# Reviewing a helical minibinder against a Bacillota phosphoesterase

A valine on one strand of this Bacillota phosphoesterase touches two helices of the starting design, a 69-residue minibinder. The site around it combines hydrophobic strand residues with loops that offer acidic side chains and exposed backbone.

Target sequence: MEIVVVSDSHGRIEVLKQIRDRHPDADAYIHCGDSETDEAHLDSFVSVQGNNDTYYDYPQFRVIELNTEKLLVIHGHQFYMGTRVKEIAQRAKNNHCTMAFFGHTHVFLSTIEDGVLIVNPGSVYMNRDGTPPCYALIHDHEGKWKVERMIVPNVAPSQKKRWF

Starting binder: MSDELKQFKRAEKRFKEELKKVKHREKYREYIEKIEKVMKMDEEEKVKNYFKVDKLLRRLEREYKKEQQ

Backbone model:
Amino acid sequence: MEIVVVSDSHGRIEVLKQIRDRHPDADAYIHCGDSETDEAHLDSFVSVQGNNDTYYDYPQFRVIELNTEKLLVIHGHQFYMGTRVKEIAQRAKNNHCTMAFFGHTHVFLSTIEDGVLIVNPGSVYMNRDGTPPCYALIHDHEGKWKVERMIVPNVAPSQKKRWF
Amino acid sequence: MSDELKQFKRAEKRFKEELKKVKHREKYREYIEKIEKVMKMDEEEKVKNYFKVDKLLRRLEREYKKEQQ
Repeated sequence: MEIVVVSDSHGRIEVLKQIRDRHPDADAYIHCGDSETDEAHLDSFVSVQGNNDTYYDYPQFRVIELNTEKLLVIHGHQFYMGTRVKEIAQRAKNNHCTMAFFGHTHVFLSTIEDGVLIVNPGSVYMNRDGTPPCYALIHDHEGKWKVERMIVPNVAPSQKKRWF
Repeated sequence: MSDELKQFKRAEKRFKEELKKVKHREKYREYIEKIEKVMKMDEEEKVKNYFKVDKLLRRLEREYKKEQQ
């Protein structure tokens, strides 16, 4: 099973299309919010409300059933930064979820909190820690979940050209 | 209507539009039949099967596009 998780695209719909095309047989495409676009432009991406989605009407969170797994999706702006991961883990447990995906921070994270796999895919547009725009690819391999940080395909680059 | 059911309804609309394009439906019979089976389910079961329907529909759309090239 393969899950593509993106977040914080801030109106960039072409990058979402390119990511979908790179993973055409993924079992789910999940957007963690701040898409700033109409659902019609998300194609197969299932999204939630981010703090910048004011002109759109997405759910505040989702509990997704995918095969035998339950997944929480929530943007994360609803929580204080110091407690965000713990509160998301608690919400996931309250909803019987084994995984939780969030966004908002524009910082990639993969961690285990209270037995819940918690992933922030970072931003497909711009990360606040200076790392390249990215997303998460999540695989079920022999009963274990593996999280891979993926670099966004180059679309209209910032002209940085990988200078160090 | 729940957000999950709204999402399924959009996939249902995509399916109907794709069927208008497909002239040789017998080639895609397995995809079409699997999607149609879910379309006959109640709303709760439709929601649970959204990702399966979306995956089958994405595959149908890709196979049709390849034939147009």

Binder helix 1 places D3 against target P59, Q7 against that valine, V46, and R10 against target E39. On helix 3, binder F51 rests on target A28, V46, I64 and L66, while binder D54, K55, R58 and R62 make polar contacts.

All structures here are generated by a model, and all effects on binding are predicted from them rather than measured. Each round mutates the best design so far, called the reference.

## The serine contact and helix 1

Round 1 tests D54Q, and the predicted interface is far worse than that of the reference. Binder D54 hydrogen bonds to S44 in a target loop. Glutamine is longer and uncharged, but the mutant cannot be placed reliably on the target, so there are no contacts to explain the loss. D54 stays.

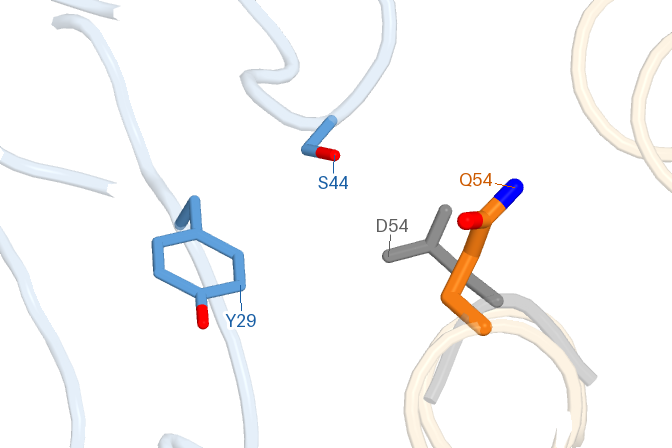
Binder mutation D54Q near target Y29 and S44, with the old side chain in gray, the new one in orange and target residues in blue. Dashes in these pictures mark polar contacts in a single prediction; the text follows the consensus of the predictions, so the two can differ.

Round 2 assesses the A11L variant, whose predicted binding is stronger than that of the reference. Neither alanine nor leucine at this helix 1 position keeps a contact with the target, so the interface offers no direct explanation. The larger hydrophobic side chain may improve packing within the binder. A11L is carried forward.

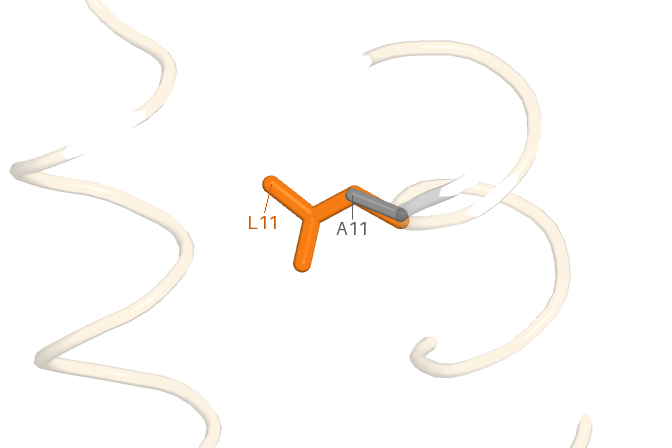
Binder mutation A11L, with no target residue near enough to be drawn.

With D54T in round 3, the binder is expected to bind far less readily. Threonine lies against target S44 but does not make the hydrogen bond. Binder F51 also leaves target L66, and binder R58 loses its bonds to the backbone of target P24 and A26.

Helix 1 gains polar contacts, from binder D3, Q7 and R14 to target R62, the F45 backbone and D43 respectively, but these do not compensate. The short, branched side chain may change how helix 3 sits, and the mutation is dropped.

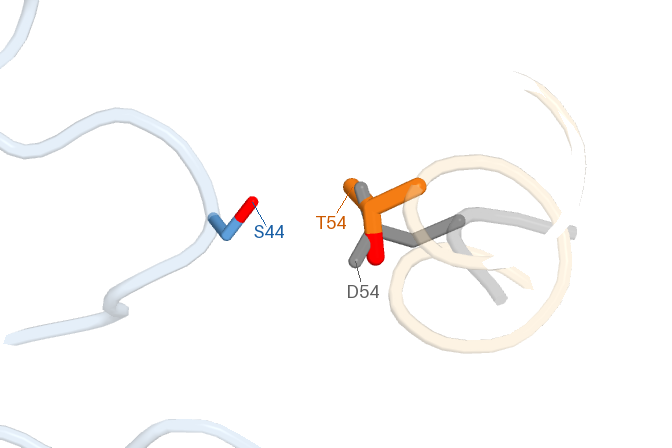
Binder mutation D54T beside target S44.

Round 4 brings D3H, and its modelled interface is better than that of the reference. Near the start of helix 1, binder D3 touches only target P59, whereas histidine lies along target D57, Y58 and P59. The ring offers this loop more surface, and removing a negative charge near target D57 may also help. D3H joins A11L in the reference.

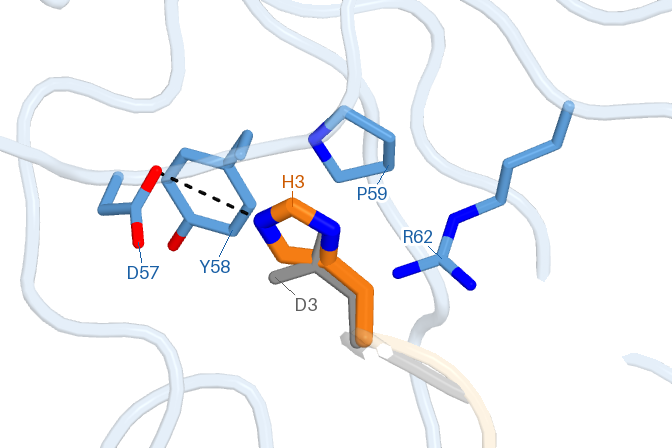
Binder mutation D3H with target D57, Y58, P59 and R62.

## Helix 3 along the acidic loops

The variant in round 5 is R58F, and its computed binding is far weaker than that of the reference. Binder R58 lies against target Y29 and hydrogen bonds both to it and to the backbone of target P24 and A26. Phenylalanine has no side-chain donors and settles against target R20 and P24 instead.

Binder F51 trades target L66 for Y29, and binder R62 loses its bond to the target P24 backbone. These changes suggest that arginine helps position the whole helix. R58 is retained.

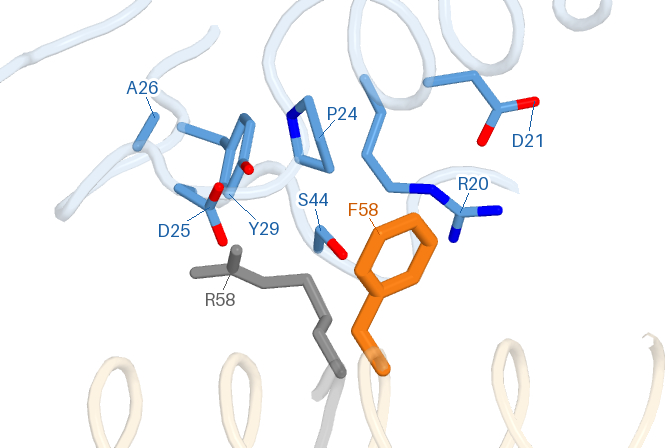
Binder mutation R58F among target R20, P24, A26 and Y29.

Carrying R59K in round 6, the binder is predicted to bind about as before. Binder R59, on helix 3, forms a salt bridge with target D25, while lysine only grazes that residue. The bridge seems to add little, perhaps because exposed ion pairs compete with water. The reference is unchanged.

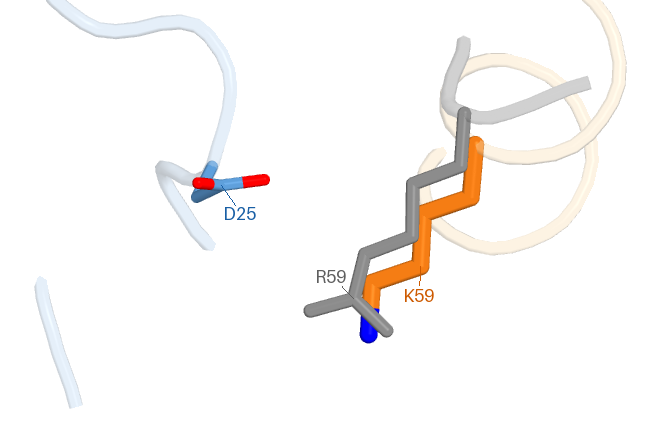
Binder mutation R59K beside target D25.

For R58E in round 7, the predicted interface is far worse than that of the reference. No dependable bound arrangement emerges to compare with arginine's contacts at target P24, A26 and Y29. A plausible reading is that glutamate lacks arginine's reach and donors while bringing negative charge toward target D25 and D27. The mutation is discarded.

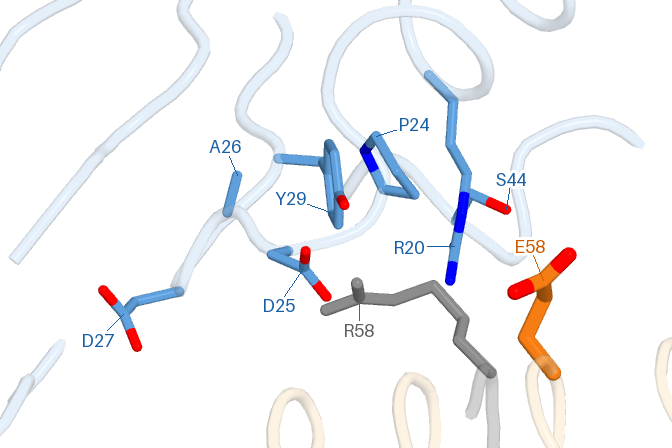
Binder mutation R58E with target P24, D25, A26, D27 and Y29.

Round 8 examines D54R, whose modelled binding is weaker than that of the reference. The new arginine keeps a hydrogen bond to target S44 and adds a salt bridge to target D43. However, binder R58 switches a hydrogen bond from target Y29 to S44, and binder R62 no longer rests against target P24. A bulky cation one turn from binder R58 may disturb its neighbours more than the new bridge repays, and D54 remains.

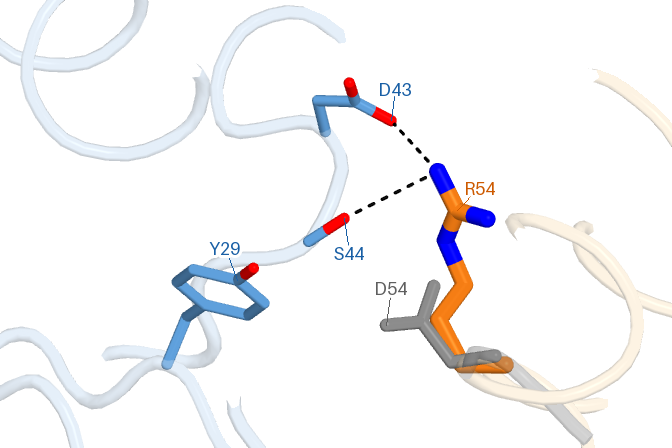
Binder mutation D54R near target Y29, D43 and S44.

## Polar contacts on both helices

With R10Q and D54G together in round 9, the binder is expected to bind far less readily. On helix 1, R10 lies against target E39 and A40 and forms a salt bridge with E39, whereas glutamine merely brushes A40. On helix 3, glycine gives up the contact with target S44. Binder F51 also loses target L66, and binder R58 loses its bonds to target Y29 and the P24 backbone.

Both helices shed a polar contact, and glycine may loosen helix 3, but the cost cannot be divided between the mutations. Neither is kept.

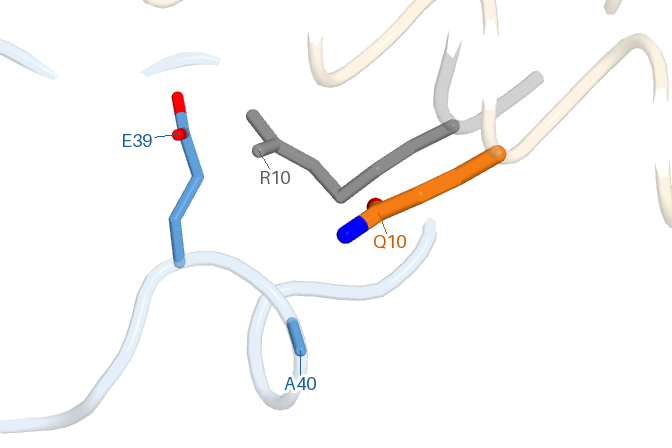
Binder mutation R10Q beside target E39 and A40.

Round 10 tests R10E alone, and the computed interface is worse than that of the reference. Glutamate makes no lasting contact with the target, so both the salt bridge and the packing at target E39 and A40 disappear. A new contact between binder K48 and target E65 does not make up the difference. This acidic spot on a target helix probably prefers a positive partner, and R10 stays.

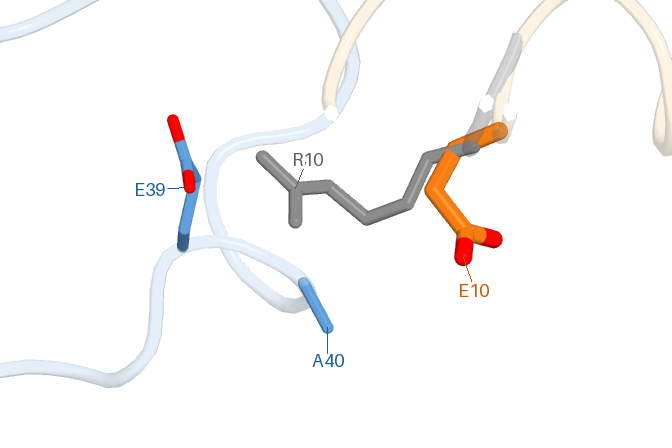
Binder mutation R10E beside target E39 and A40.

In round 11 the variant is R58T, and its predicted binding is far weaker than that of the reference. Threonine hydrogen bonds to target R20 but makes none of arginine's contacts with target P24, A26 and Y29. Binder F51 leaves target I64 and L66 for Y29, while binder R62 loses its bond to the target P24 backbone and approaches the like charge of target R20. Helix 3 again appears to shift, and the mutation is set aside.

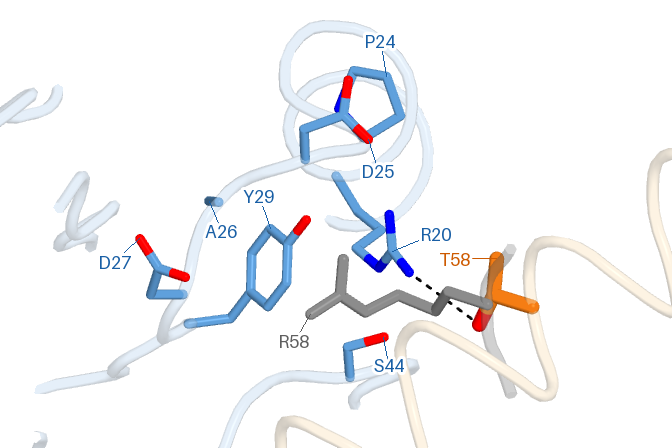
Binder mutation R58T among target R20, P24, A26 and Y29.

Given R59Q in round 12, the binder is modelled to bind much as before. The salt bridge to target D25 dwindles to a marginal contact, as it does with lysine. Since glutamine also removes the charge, this position appears not to need a cation. The reference keeps R59.

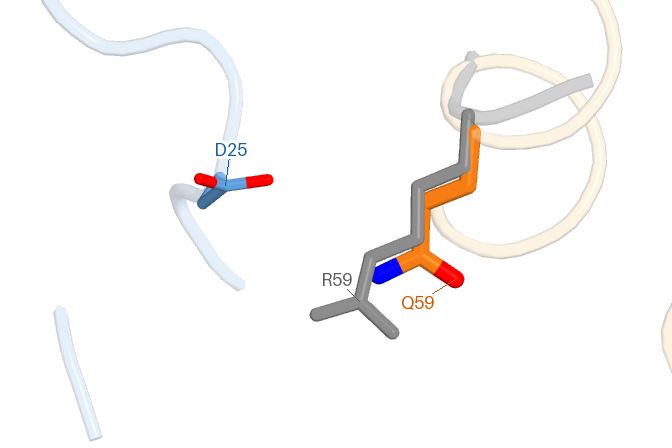
Binder mutation R59Q beside target D25.

Round 13 introduces R58H, and its predicted interface is far worse than that of the reference. Histidine rests on target R20 in place of arginine's contacts, and binder D54 gains a salt bridge to the same residue. Binder F51 again exchanges target I64 and L66 for Y29, and binder R62 loses its bond to the target P24 backbone. A polar ring seems no more able than phenylalanine to replace arginine's long, flexible side chain, so R58 stays.

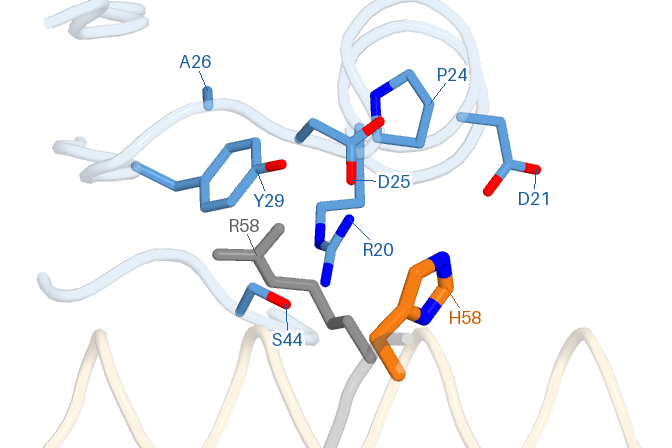
Binder mutation R58H among target R20, P24, A26 and Y29.

## The valine patch and its neighbouring loop

Round 14 assesses Q7L with D54N, and the computed binding is stronger than that of the reference. Binder Q7 hydrogen bonds to target E39 and touches V46; leucine gives up the bond and packs against both. Asparagine, close to aspartate in shape, preserves the hydrogen bond to target S44. Leucine may suit the hydrophobic valine better, but neither mutation is tested alone, so the credit belongs to the pair.

The gain comes even though binder R58 loses its bonds to the target P24 and A26 backbone and sits near the like charge of target R20. Those bonds alone therefore seem not to explain arginine's value. Both mutations are carried forward.

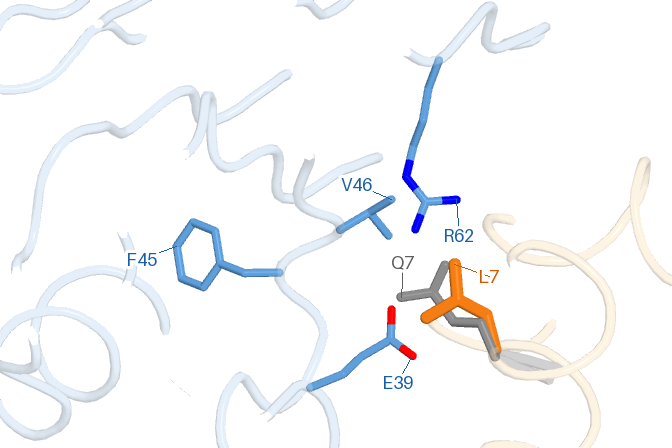
Binder mutation Q7L with target E39, F45, V46 and R62.

With L7W and R58H in round 15, the binder is predicted to bind far less readily. In the reference, binder L7 lies against target E39 and V46, and binder R58 against target R20 and Y29. The double mutant has no trustworthy placement to compare. Tryptophan may crowd the patch, but R58H is already very costly alone in round 13, so the effect of L7W is unresolved. Neither is adopted.

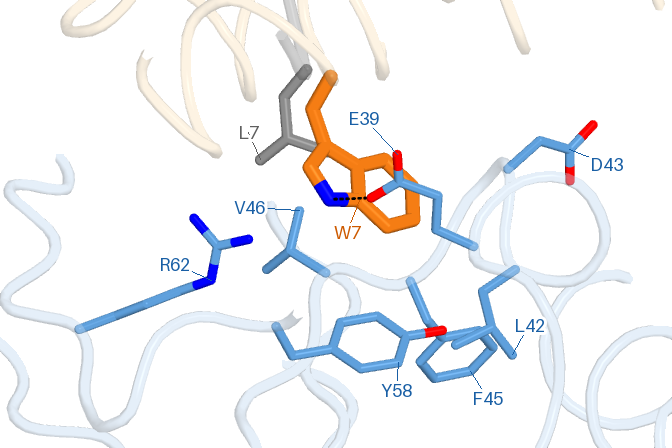
Binder mutation L7W among target E39, L42, F45 and V46.

For N54Q in round 16, the modelled interface is about equal to that of the reference. Asparagine hydrogen bonds to target S44, while glutamine rests against S44 and bonds to the backbone of target D43 and S44. N54 is kept.

The same glutamine fares far worse in round 1, before the binder has H3, L7 and L11. Those residues may steady the complex enough to accommodate it, so a substitution's outcome should be read together with the sequence around it.

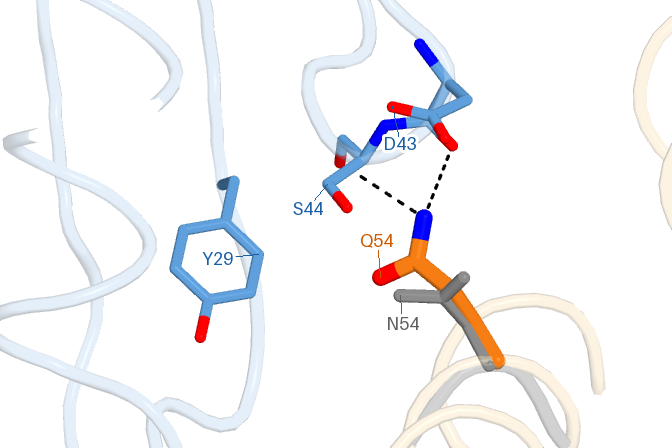
Binder mutation N54Q near target Y29, D43 and S44.

## The interface as a whole

The best design is the one from round 14, which carries D3H, Q7L, A11L and D54N. Its predicted binding is far better than that of the starting design, and its interface is modelled with confidence.

Final binder: MSHELKLFKRLEKRFKEELKKVKHREKYREYIEKIEKVMKMDEEEKVKNYFKVNKLLRRLEREYKKEQQ

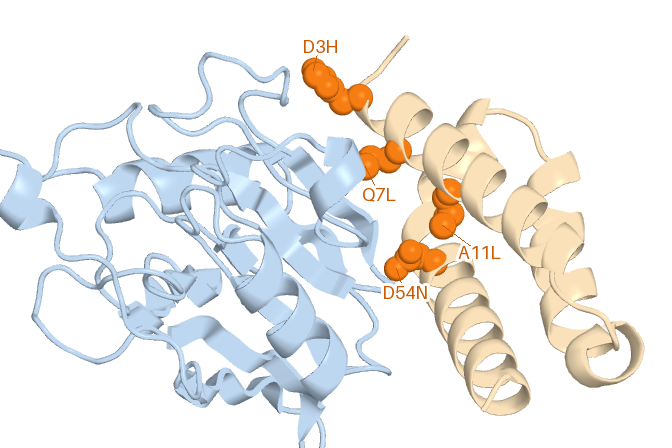
The final complex, with the target in pale blue, the binder in pale orange and the side chains changed by D3H, Q7L, A11L and D54N as orange spheres.

On binder helix 3, the predictions favor arginine at position 58, lying against target Y29. Phenylalanine, glutamate, threonine and histidine are all strongly disfavored there. Binder position 54 suits a polar side chain that hydrogen bonds to target S44: aspartate, asparagine or, in the final background, glutamine. Threonine and arginine are best avoided, and glycine is suspect, though tested only in a pair.

Binder F51 is never mutated, but it loses target L66 in every far worse variant that can be placed, which argues for preserving its hydrophobic contact. Binder K55 and R62, also untested, pair with target D27 and D25. Binder position 59 is more permissive, accepting lysine or glutamine.

On helix 1, the predictions favor histidine over aspartate at position 3, against the target loop from D57 to P59, and leucine at position 11, despite its lack of steady target contact. They also favor leucine at position 7 against target V46, at least alongside binder N54. At position 10 they favor keeping arginine opposite target E39 and avoiding an acidic side chain.